Interviewer: The target is an Imm1 family immunity protein from Prauserella, perhaps one domain of it. Its sequence is: MVALDAWYDHDGPTRVTTAAELDAVLDTVAAMSGPTLVAFNAADDPASAGLLNVGLDAERGVGVVHHAGRGRGYFSLGEASNVDTMLYYYMGSDTEFPPQSEIPVADVRRAAHEYFVNGALPASVIRWQRDERSTV
The starting binder is a 115-residue nanobody, numbered straight along the chain: QVQLVESGGGLVQAGGSLRLSCAASGFTPPILKMYWYRQAPGKEREWVAAITAGTGKTEYADSVKGRFTISRDNAKNTVYLQMNSLKPEDTAVYYCYVMSLREYWGQGTQVTVSA

The predicted pose of the binder on its target:
């Protein structure tokens, strides 16, 4: 398990040290109005850069995941029929997610828990597409 | 467009002081945390200090505690590193790193501490 800092409001970060605390953060974000993001980073490893961004839209039963680390970014990859750019809001700031990035909320939550376990790109539960805006 | 502009590096004698600056601009998502890292010749990049944007909480590597102070101008998204009691082993390229919804690295500024 990796202690995380969760960033979803201006009072943050909220510290996450248990799976139950992770679910509480995700539930809080899911209860916010509209598609909303929370960012996570490893709290007790300041030598390690990187973060996982999790977006939740409870009304539509979907979300998005973005991982940034080591100069590379990746977006979740879902169904080909999702052809639109999607907006998720981070503390009121709109953030674009590329076509096909939305996946079922259950998979978003599993990816967040995988990141909590090992602090690395969640590769076992979801597929990824490269963030072309990453300049490596 | 995102920009990180580092300044304040240079040559200083042991026991001296320098103040590094990193001005961050063009960020649309909020800046979450700002950091200083350094890399000495032949060594891996190491973390030096961090400041959390929302709370102002500061953190330091053991090697610089009591000598270095990280601070932030809340209005300008500028982070500073006040480096006092400099030692030759502090010689390195110092990098600004900004955590928002992405990673942003500065180009680095050279600090050289002569005996």
How does it sit?

Designer: Its CDR1 and CDR3 loops do most of the work. In CDR1, the binder's Pro30 and Leu32 lie against the target's Tyr90, and Leu32 also reaches Trp7. In CDR3, Leu101 nestles among Asn53, Tyr90 and Thr95, Arg102 forms a salt bridge with Asp131, and Glu103 hydrogen-bonds to the backbone of the Gly69-Arg70-Gly71 loop. Framework residues Tyr37 and Trp47 rest on the Pro46-Ala47 helix. All of this is modelled: the structures and the binding outcomes are plausible predictions, not measurements.

Interviewer: The start is the first incumbent, then. Claim: the Leu101Ser variant, in CDR3, and the incumbent bind about equally. True or false?

Designer: False; the variant is predicted to bind far worse, so the incumbent stays. Leu101 packs on Asn53, Tyr90 and Thr95, and its backbone hydrogen-bonds to Asn53. With serine, the model finds no convincing placement. Serine is probably too small and polar to replace leucine's greasy contact.

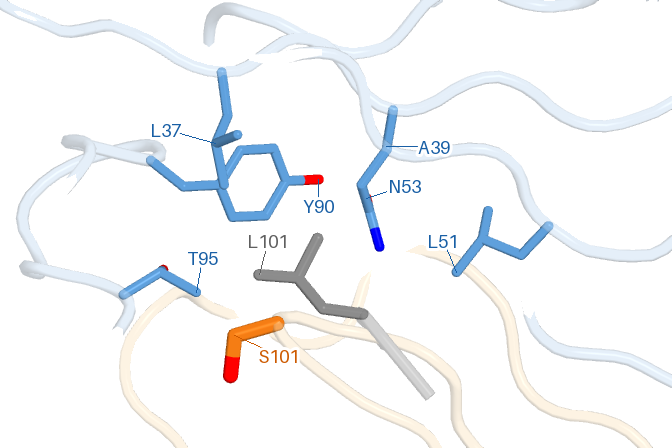
Leu101Ser in close-up, with the old side chain gray, the new one orange and target residues including Asn53, Tyr90 and Thr95 blue. In every panel, a dashed line is a polar contact in that particular model; some don't hold up in repeat predictions, and the text doesn't count them.

Interviewer: Give me a call on Pro29Asp, in CDR1: keep, cut, or indifferent?

Designer: Keep; predicted binding improves, and this variant becomes the incumbent. Proline only grazes Tyr90 and Ser93, and aspartate only grazes Thr95, so the site itself explains little. The gains appear elsewhere: the binder's Tyr37 now hydrogen-bonds to Asp45, and its Tyr97 packs on Ala47.

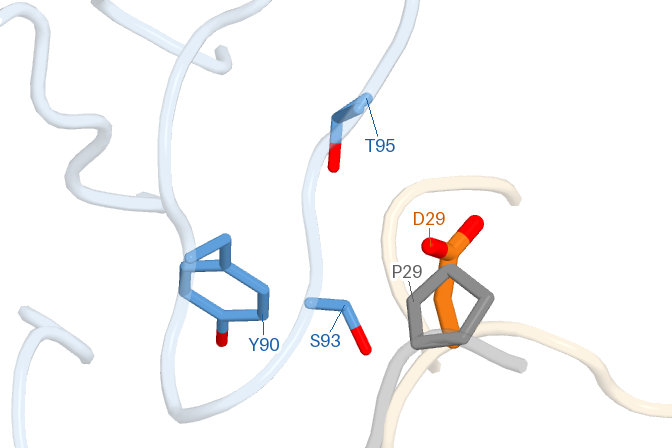
Pro29Asp in close-up, with the target's Tyr90, Ser93 and Thr95.

Interviewer: Next come three substitutions at once, Ala53Gly/Thr55Ser/Arg102Trp, two in CDR2 and one in CDR3. Does the variant lose or gain affinity relative to the incumbent?

Designer: It loses affinity, by the prediction, and is set aside. Trp102 gains Phe75 and Thr95 and still touches His66 and Arg133, but arginine's salt bridge with Asp131 is gone. Gly53 and Ser55 make only glancing contacts. The whole pose also shifts, costing Tyr37 its hydrogen bond to Asp45 and Tyr35 its packing on Pro46. With three changes together, none can be singled out.

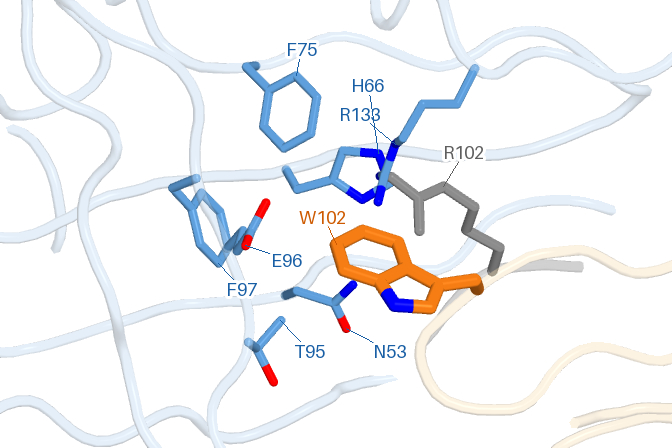
Arg102Trp in close-up, with target residues including His66, Phe75, Thr95 and Arg133.

Interviewer: In what direction, if any, would Lys33Asn, in CDR1, move binding?

Designer: Sharply downward, the model expects, so the incumbent holds. Lys33 packs on Trp7, whereas asparagine merely brushes Asn41 and Ala42. The pose moves too: Thr52 leaves Trp7, and Tyr37 loses both its packing on Ala47 and its bond to Asp45. Asparagine is shorter and uncharged, which may leave it unable to do lysine's job.

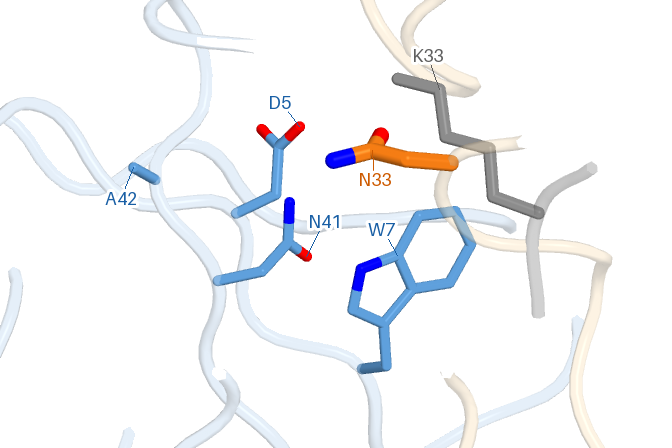
Lys33Asn in close-up, with the target's Asp5, Trp7, Asn41 and Ala42.

Interviewer: If Ser100Phe were made in CDR3, would binding suffer?

Designer: Yes, it would suffer badly, according to the prediction, and the substitution is dropped. Ser100 just grazes Leu51. The phenylalanine variant can't be placed with any confidence, perhaps because so large a side chain doesn't fit where a small one sat.

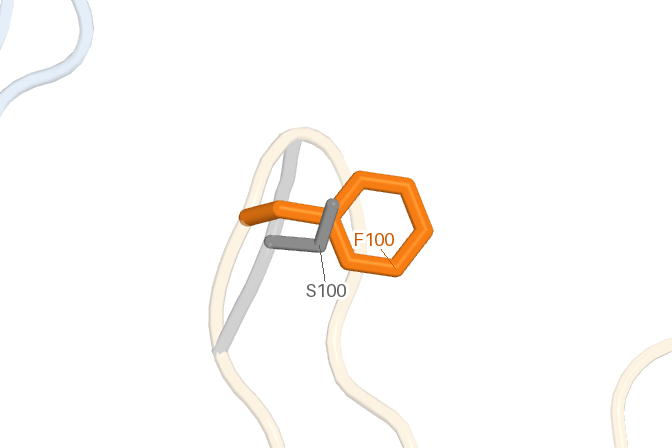
Ser100Phe in close-up, with no target residue close enough to be drawn.

Interviewer: And what consequence does Glu103Arg, also in CDR3, have for binding?

Designer: Binding becomes much weaker in the prediction, and the incumbent remains. Glu103 packs on Ala68 and Gly69, beside the target's Arg70. Arginine reverses the charge there, so repulsion from Arg70 is a likely problem. No reliable pose emerges for the variant.

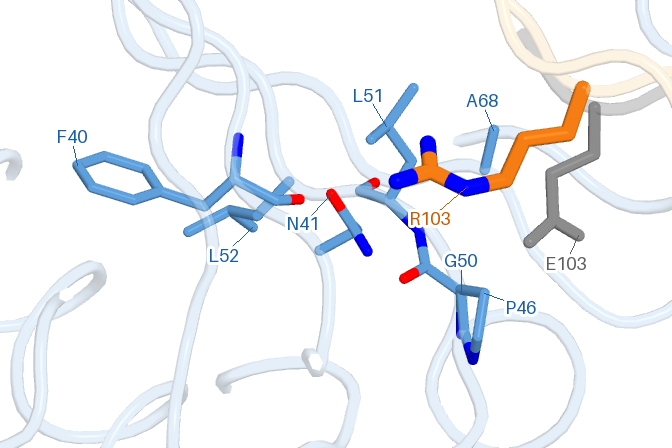
Glu103Arg in close-up, the variant laid onto the incumbent's pose, with target residues including Leu51 and Ala68.

Interviewer: The background now carries Asp29, so take Leu101Ser again. Claim: this variant and the incumbent bind about equally. True or false?

Designer: False; it is again predicted to bind far worse, and it goes no further. Leu101 makes the same contacts as in the start, with Asn53, Tyr90 and Thr95, and serine again leaves the model without a trustworthy pose. The same inference applies: too little greasy surface.

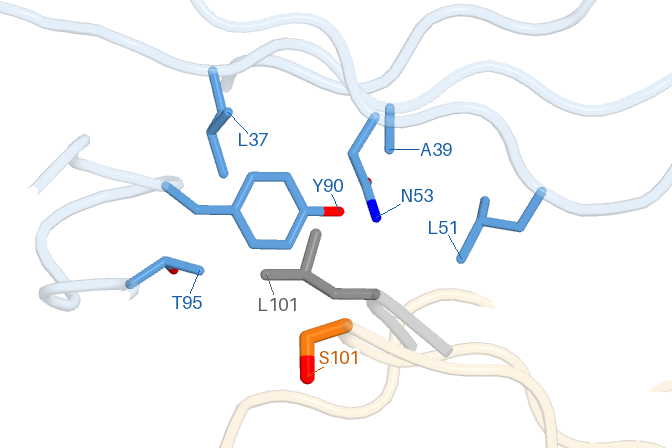
Leu101Ser on the Asp29 background, with target residues including Asn53, Tyr90 and Thr95.

Interviewer: Your call on Arg102Leu: keep, cut, or indifferent?

Designer: Cut; predicted binding worsens greatly. Arg102 pairs with Asp131 and packs on His66 and Arg133, though its charge sits uneasily near Arg133. For leucine, no pose can be trusted. It offers nothing polar to a patch rich in polar and charged groups, which is probably a poor match.

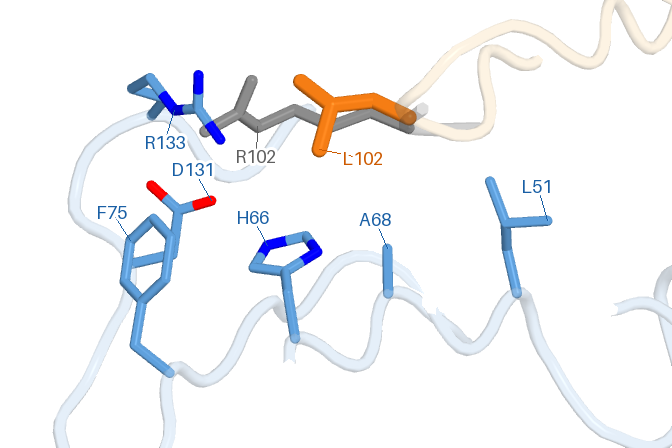
Arg102Leu in close-up, with target residues including His66, Asp131 and Arg133.

Interviewer: Pro30Asp, in CDR1, would sit right beside Asp29. Does it lose or gain affinity against the incumbent?

Designer: It gains affinity in the prediction and becomes the new incumbent. The contacts don't explain why: Pro30 packs on Tyr90, while Asp30 touches nothing steadily.

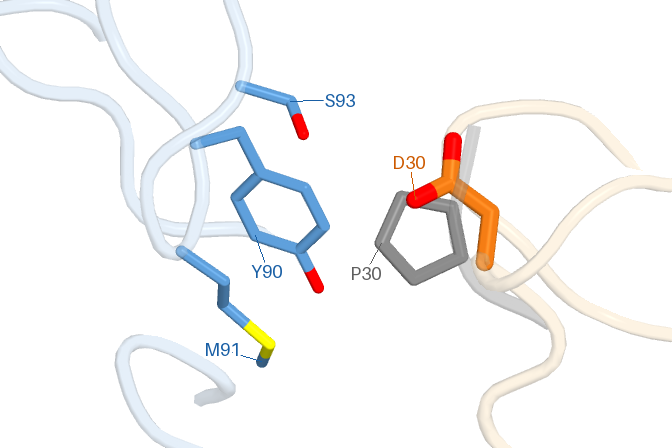
Pro30Asp in close-up, with the target's Tyr90, Met91 and Ser93.

Interviewer: In what direction would Tyr97Lys, in CDR3, move binding?

Designer: Steeply downward, as modelled, so the incumbent is unchanged. Tyr97 packs on Pro46, while lysine only skims Ser48. Nearby, Tyr35 also comes off Pro46, and Tyr37 and Trp47 lose hydrogen bonds to Asp45 and to the backbone of Asp44. Lysine lacks the flat aromatic face that suits a proline, a plausible root of the loss.

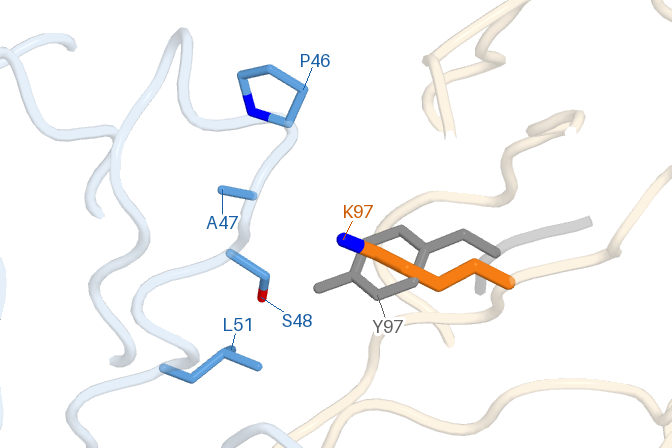
Tyr97Lys in close-up, with the target's Pro46, Ala47, Ser48 and Leu51.

Interviewer: Leu101Met is a gentler swap, one greasy side chain for another. Would binding suffer?

Designer: Yes, it is expected to suffer, though less drastically than with serine, and the incumbent stays. Methionine keeps every leucine contact, including the backbone bond to Asn53, and adds Leu37. The one visible cost is that Glu103 comes off Leu51, so the contacts only hint at a reason.

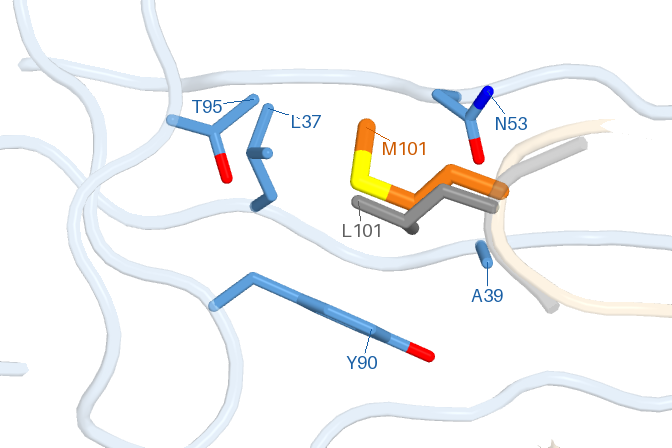
Leu101Met in close-up, with the target's Leu37, Ala39, Asn53, Tyr90 and Thr95.

Interviewer: What consequence does the triple Tyr35Arg/Ser100Lys/Leu101Tyr have, with one change in CDR1 and two in CDR3?

Designer: Binding becomes far weaker, the model predicts, and the triple is discarded. In the incumbent, Tyr35 packs on Pro46, Ser100 grazes Leu51, and Leu101 holds its usual pocket. None of the replacements can be placed confidently. All three are larger or charged, which may be too much to accommodate, but the blame can't be divided.

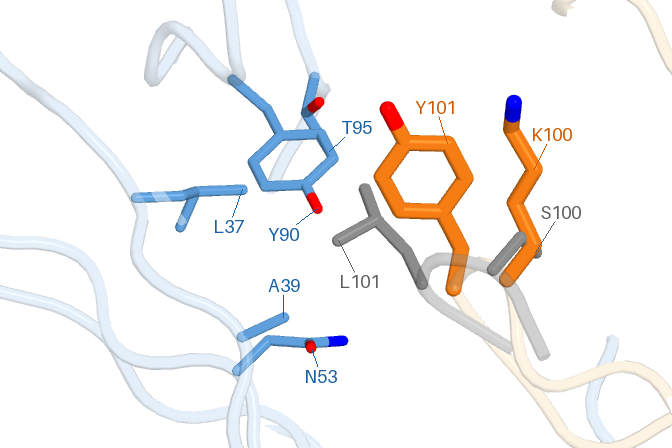
Leu101Tyr and Ser100Lys in close-up, the variant laid onto the incumbent's pose, with target residues including Asn53, Tyr90 and Thr95.

Interviewer: Claim: the Leu101Pro variant and the incumbent bind about equally. True or false?

Designer: False; the variant is predicted to bind far worse and isn't adopted. Leu101 contributes both its side chain and a backbone hydrogen bond to Asn53. Proline's ring restricts the backbone, which may disturb both, and the model offers no dependable pose.

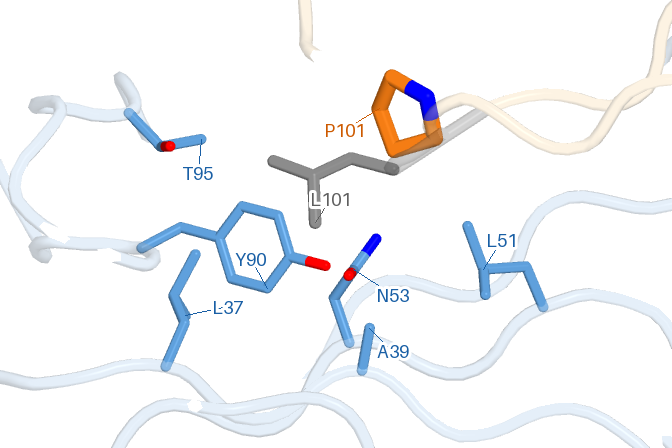
Leu101Pro in close-up, with target residues including Leu51, Asn53, Tyr90 and Thr95.

Interviewer: A call on Asp30Lys/Leu101His/Arg102Ser: keep, cut, or indifferent?

Designer: Cut; binding worsens severely in the prediction. Asp30 has no steady contact to lose, but Leu101 has its packing and Arg102 its salt bridge with Asp131. No replacement is placed convincingly. Histidine is more polar than leucine, a likely handicap, yet the three effects can't be separated.

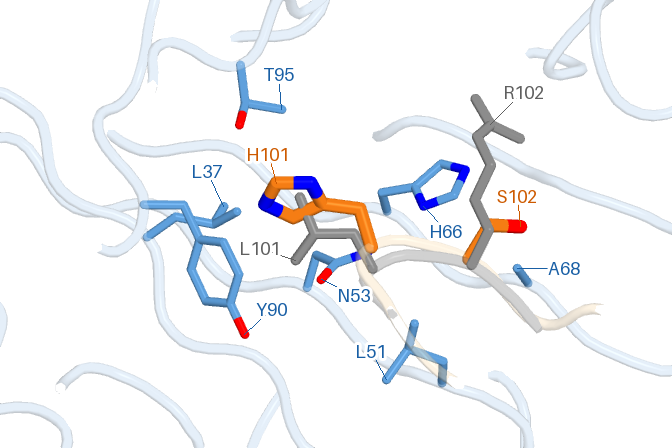
Leu101His and Arg102Ser in close-up, with target residues including Asn53, His66, Tyr90 and Thr95.

Interviewer: Another triple: Tyr35Val/Met99Ala/Arg102Asn, the first in CDR1, the others in CDR3. Does it lose or gain affinity?

Designer: It gains affinity, by the prediction, and becomes the incumbent. Val35 still packs on Pro46. Ala99 keeps Leu51 but gives up Trp7 and Asn41. Asn102 swaps the salt bridge for light touches on Leu51, His66, Ala68, Asp131 and Arg133. Meanwhile Lys33 leaves Trp7, forms a salt bridge with Asp5, hydrogen-bonds to the backbone of Ala43 and packs on Pro46. Those new Lys33 contacts may account for the gain, but no single substitution earns the credit.

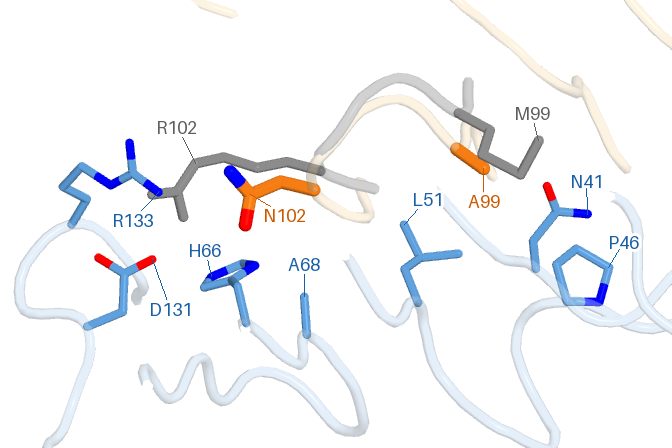
Arg102Asn and Met99Ala in close-up, with target residues including Leu51, His66, Asp131 and Arg133.

Interviewer: In what direction would Asn102Gly move binding?

Designer: Strongly downward, the model says, leaving the incumbent in place. Glycine has no side chain, so only a faint touch on Leu51 survives. Its neighbor Glu103 also loses Leu51, Ala68 and its bond to the Gly71 backbone. Asparagine's light polar contacts therefore seem to matter.

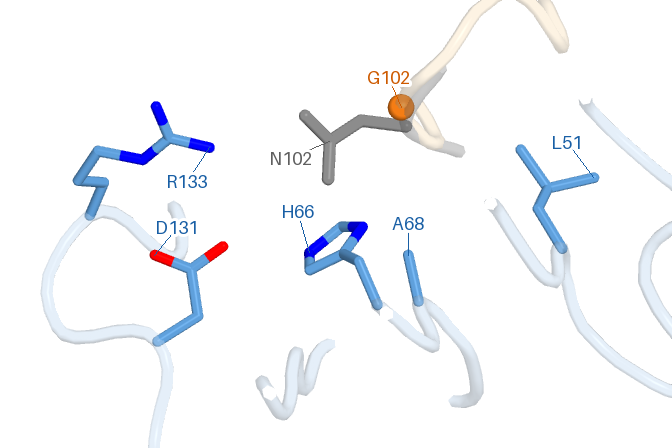
Asn102Gly in close-up, with the target's Leu51, His66, Ala68, Asp131 and Arg133.

Interviewer: If Ser100Asn were made, would binding suffer?

Designer: Yes, binding is predicted to weaken, and the substitution is not carried forward. Asn100 still grazes Leu51 and adds a brush with Tyr90. Elsewhere, Lys33 returns to Trp7 but leaves Pro46, Thr52 leaves Pro13, and Glu103 leaves Leu51. Asparagine's extra size may be enough to unsettle these neighbors.

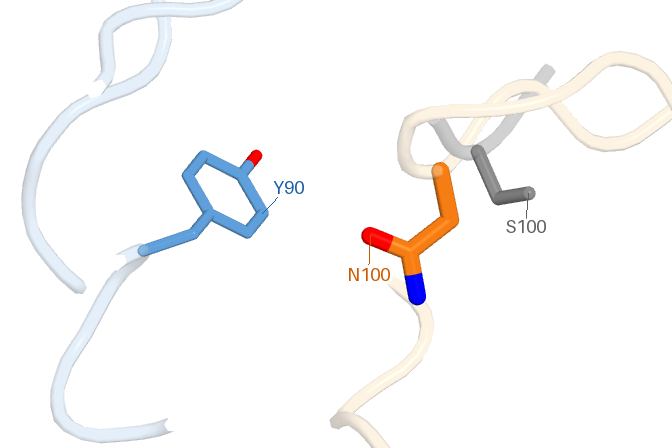
Ser100Asn in close-up, with the target's Tyr90.

Interviewer: What consequence does Ala50Val/Ser100Gly/Glu103Ile have, with one change in CDR2 and two in CDR3?

Designer: Binding becomes far weaker in the prediction, so the incumbent stands. Ala50 and Ser100 barely meet the target, but Glu103 packs on Leu51, Ala68 and Gly69 and hydrogen-bonds to the backbone of Arg70 and Gly71. Isoleucine can't make those side-chain hydrogen bonds, a probable factor, though the triple isolates nothing. Again, no pose is convincing.

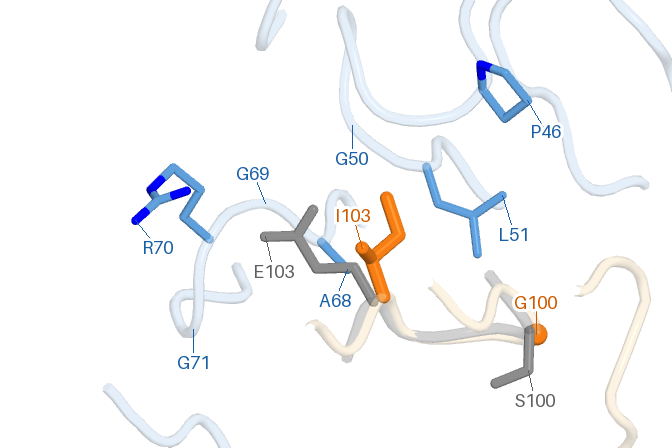
Glu103Ile and Ser100Gly in close-up, with target residues including Leu51, Ala68, Arg70 and Gly71.

Interviewer: Where does that leave the design?

Designer: The last incumbent is the overall best, predicted to bind far better than the start. It carries Pro29Asp/Pro30Asp/Tyr35Val/Met99Ala/Arg102Asn: QVQLVESGGGLVQAGGSLRLSCAASGFTDDILKMVWYRQAPGKEREWVAAITAGTGKTEYADSVKGRFTISRDNAKNTVYLQMNSLKPEDTAVYYCYVASLNEYWGQGTQVTVSA

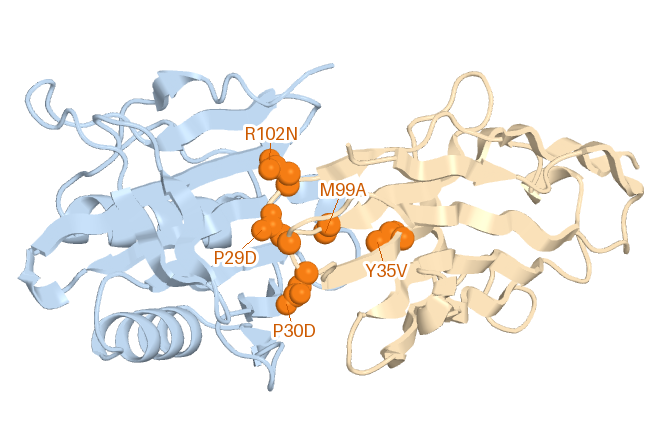
The whole final complex, target pale blue and binder pale orange, with the side chains that differ from the start as orange spheres.

Interviewer: So what does this target want from a binder?

Designer: The predictions favor a greasy CDR3 anchor with polar partners around it. Position 101 wants leucine, against Asn53 and Tyr90: serine, proline and even methionine all do worse there. Position 103 wants glutamate, facing the Gly69-Arg70-Gly71 loop; arginine fails, and isoleucine fails in company. Position 97 wants an aromatic side chain on Pro46 and Ala47, not lysine.

Position 33 favors lysine, which can reach Asp5 and the Ala43 backbone; asparagine falls short. Position 100 is best left as serine, since phenylalanine and asparagine both hurt, and lysine and glycine appear only in losing combinations. At 102, asparagine works in the final design and glycine does not, while leucine fails in place of the original arginine. Whether asparagine beats arginine by itself is untested.

Aspartates at 29 and 30 each help, for reasons the contacts don't show. Valine at 35 and alanine at 99 are tolerated within a winning triple, but their separate worth is unknown. Above all, avoid bulk at 100, lost greasy surface at 101 and a reversed charge at 103.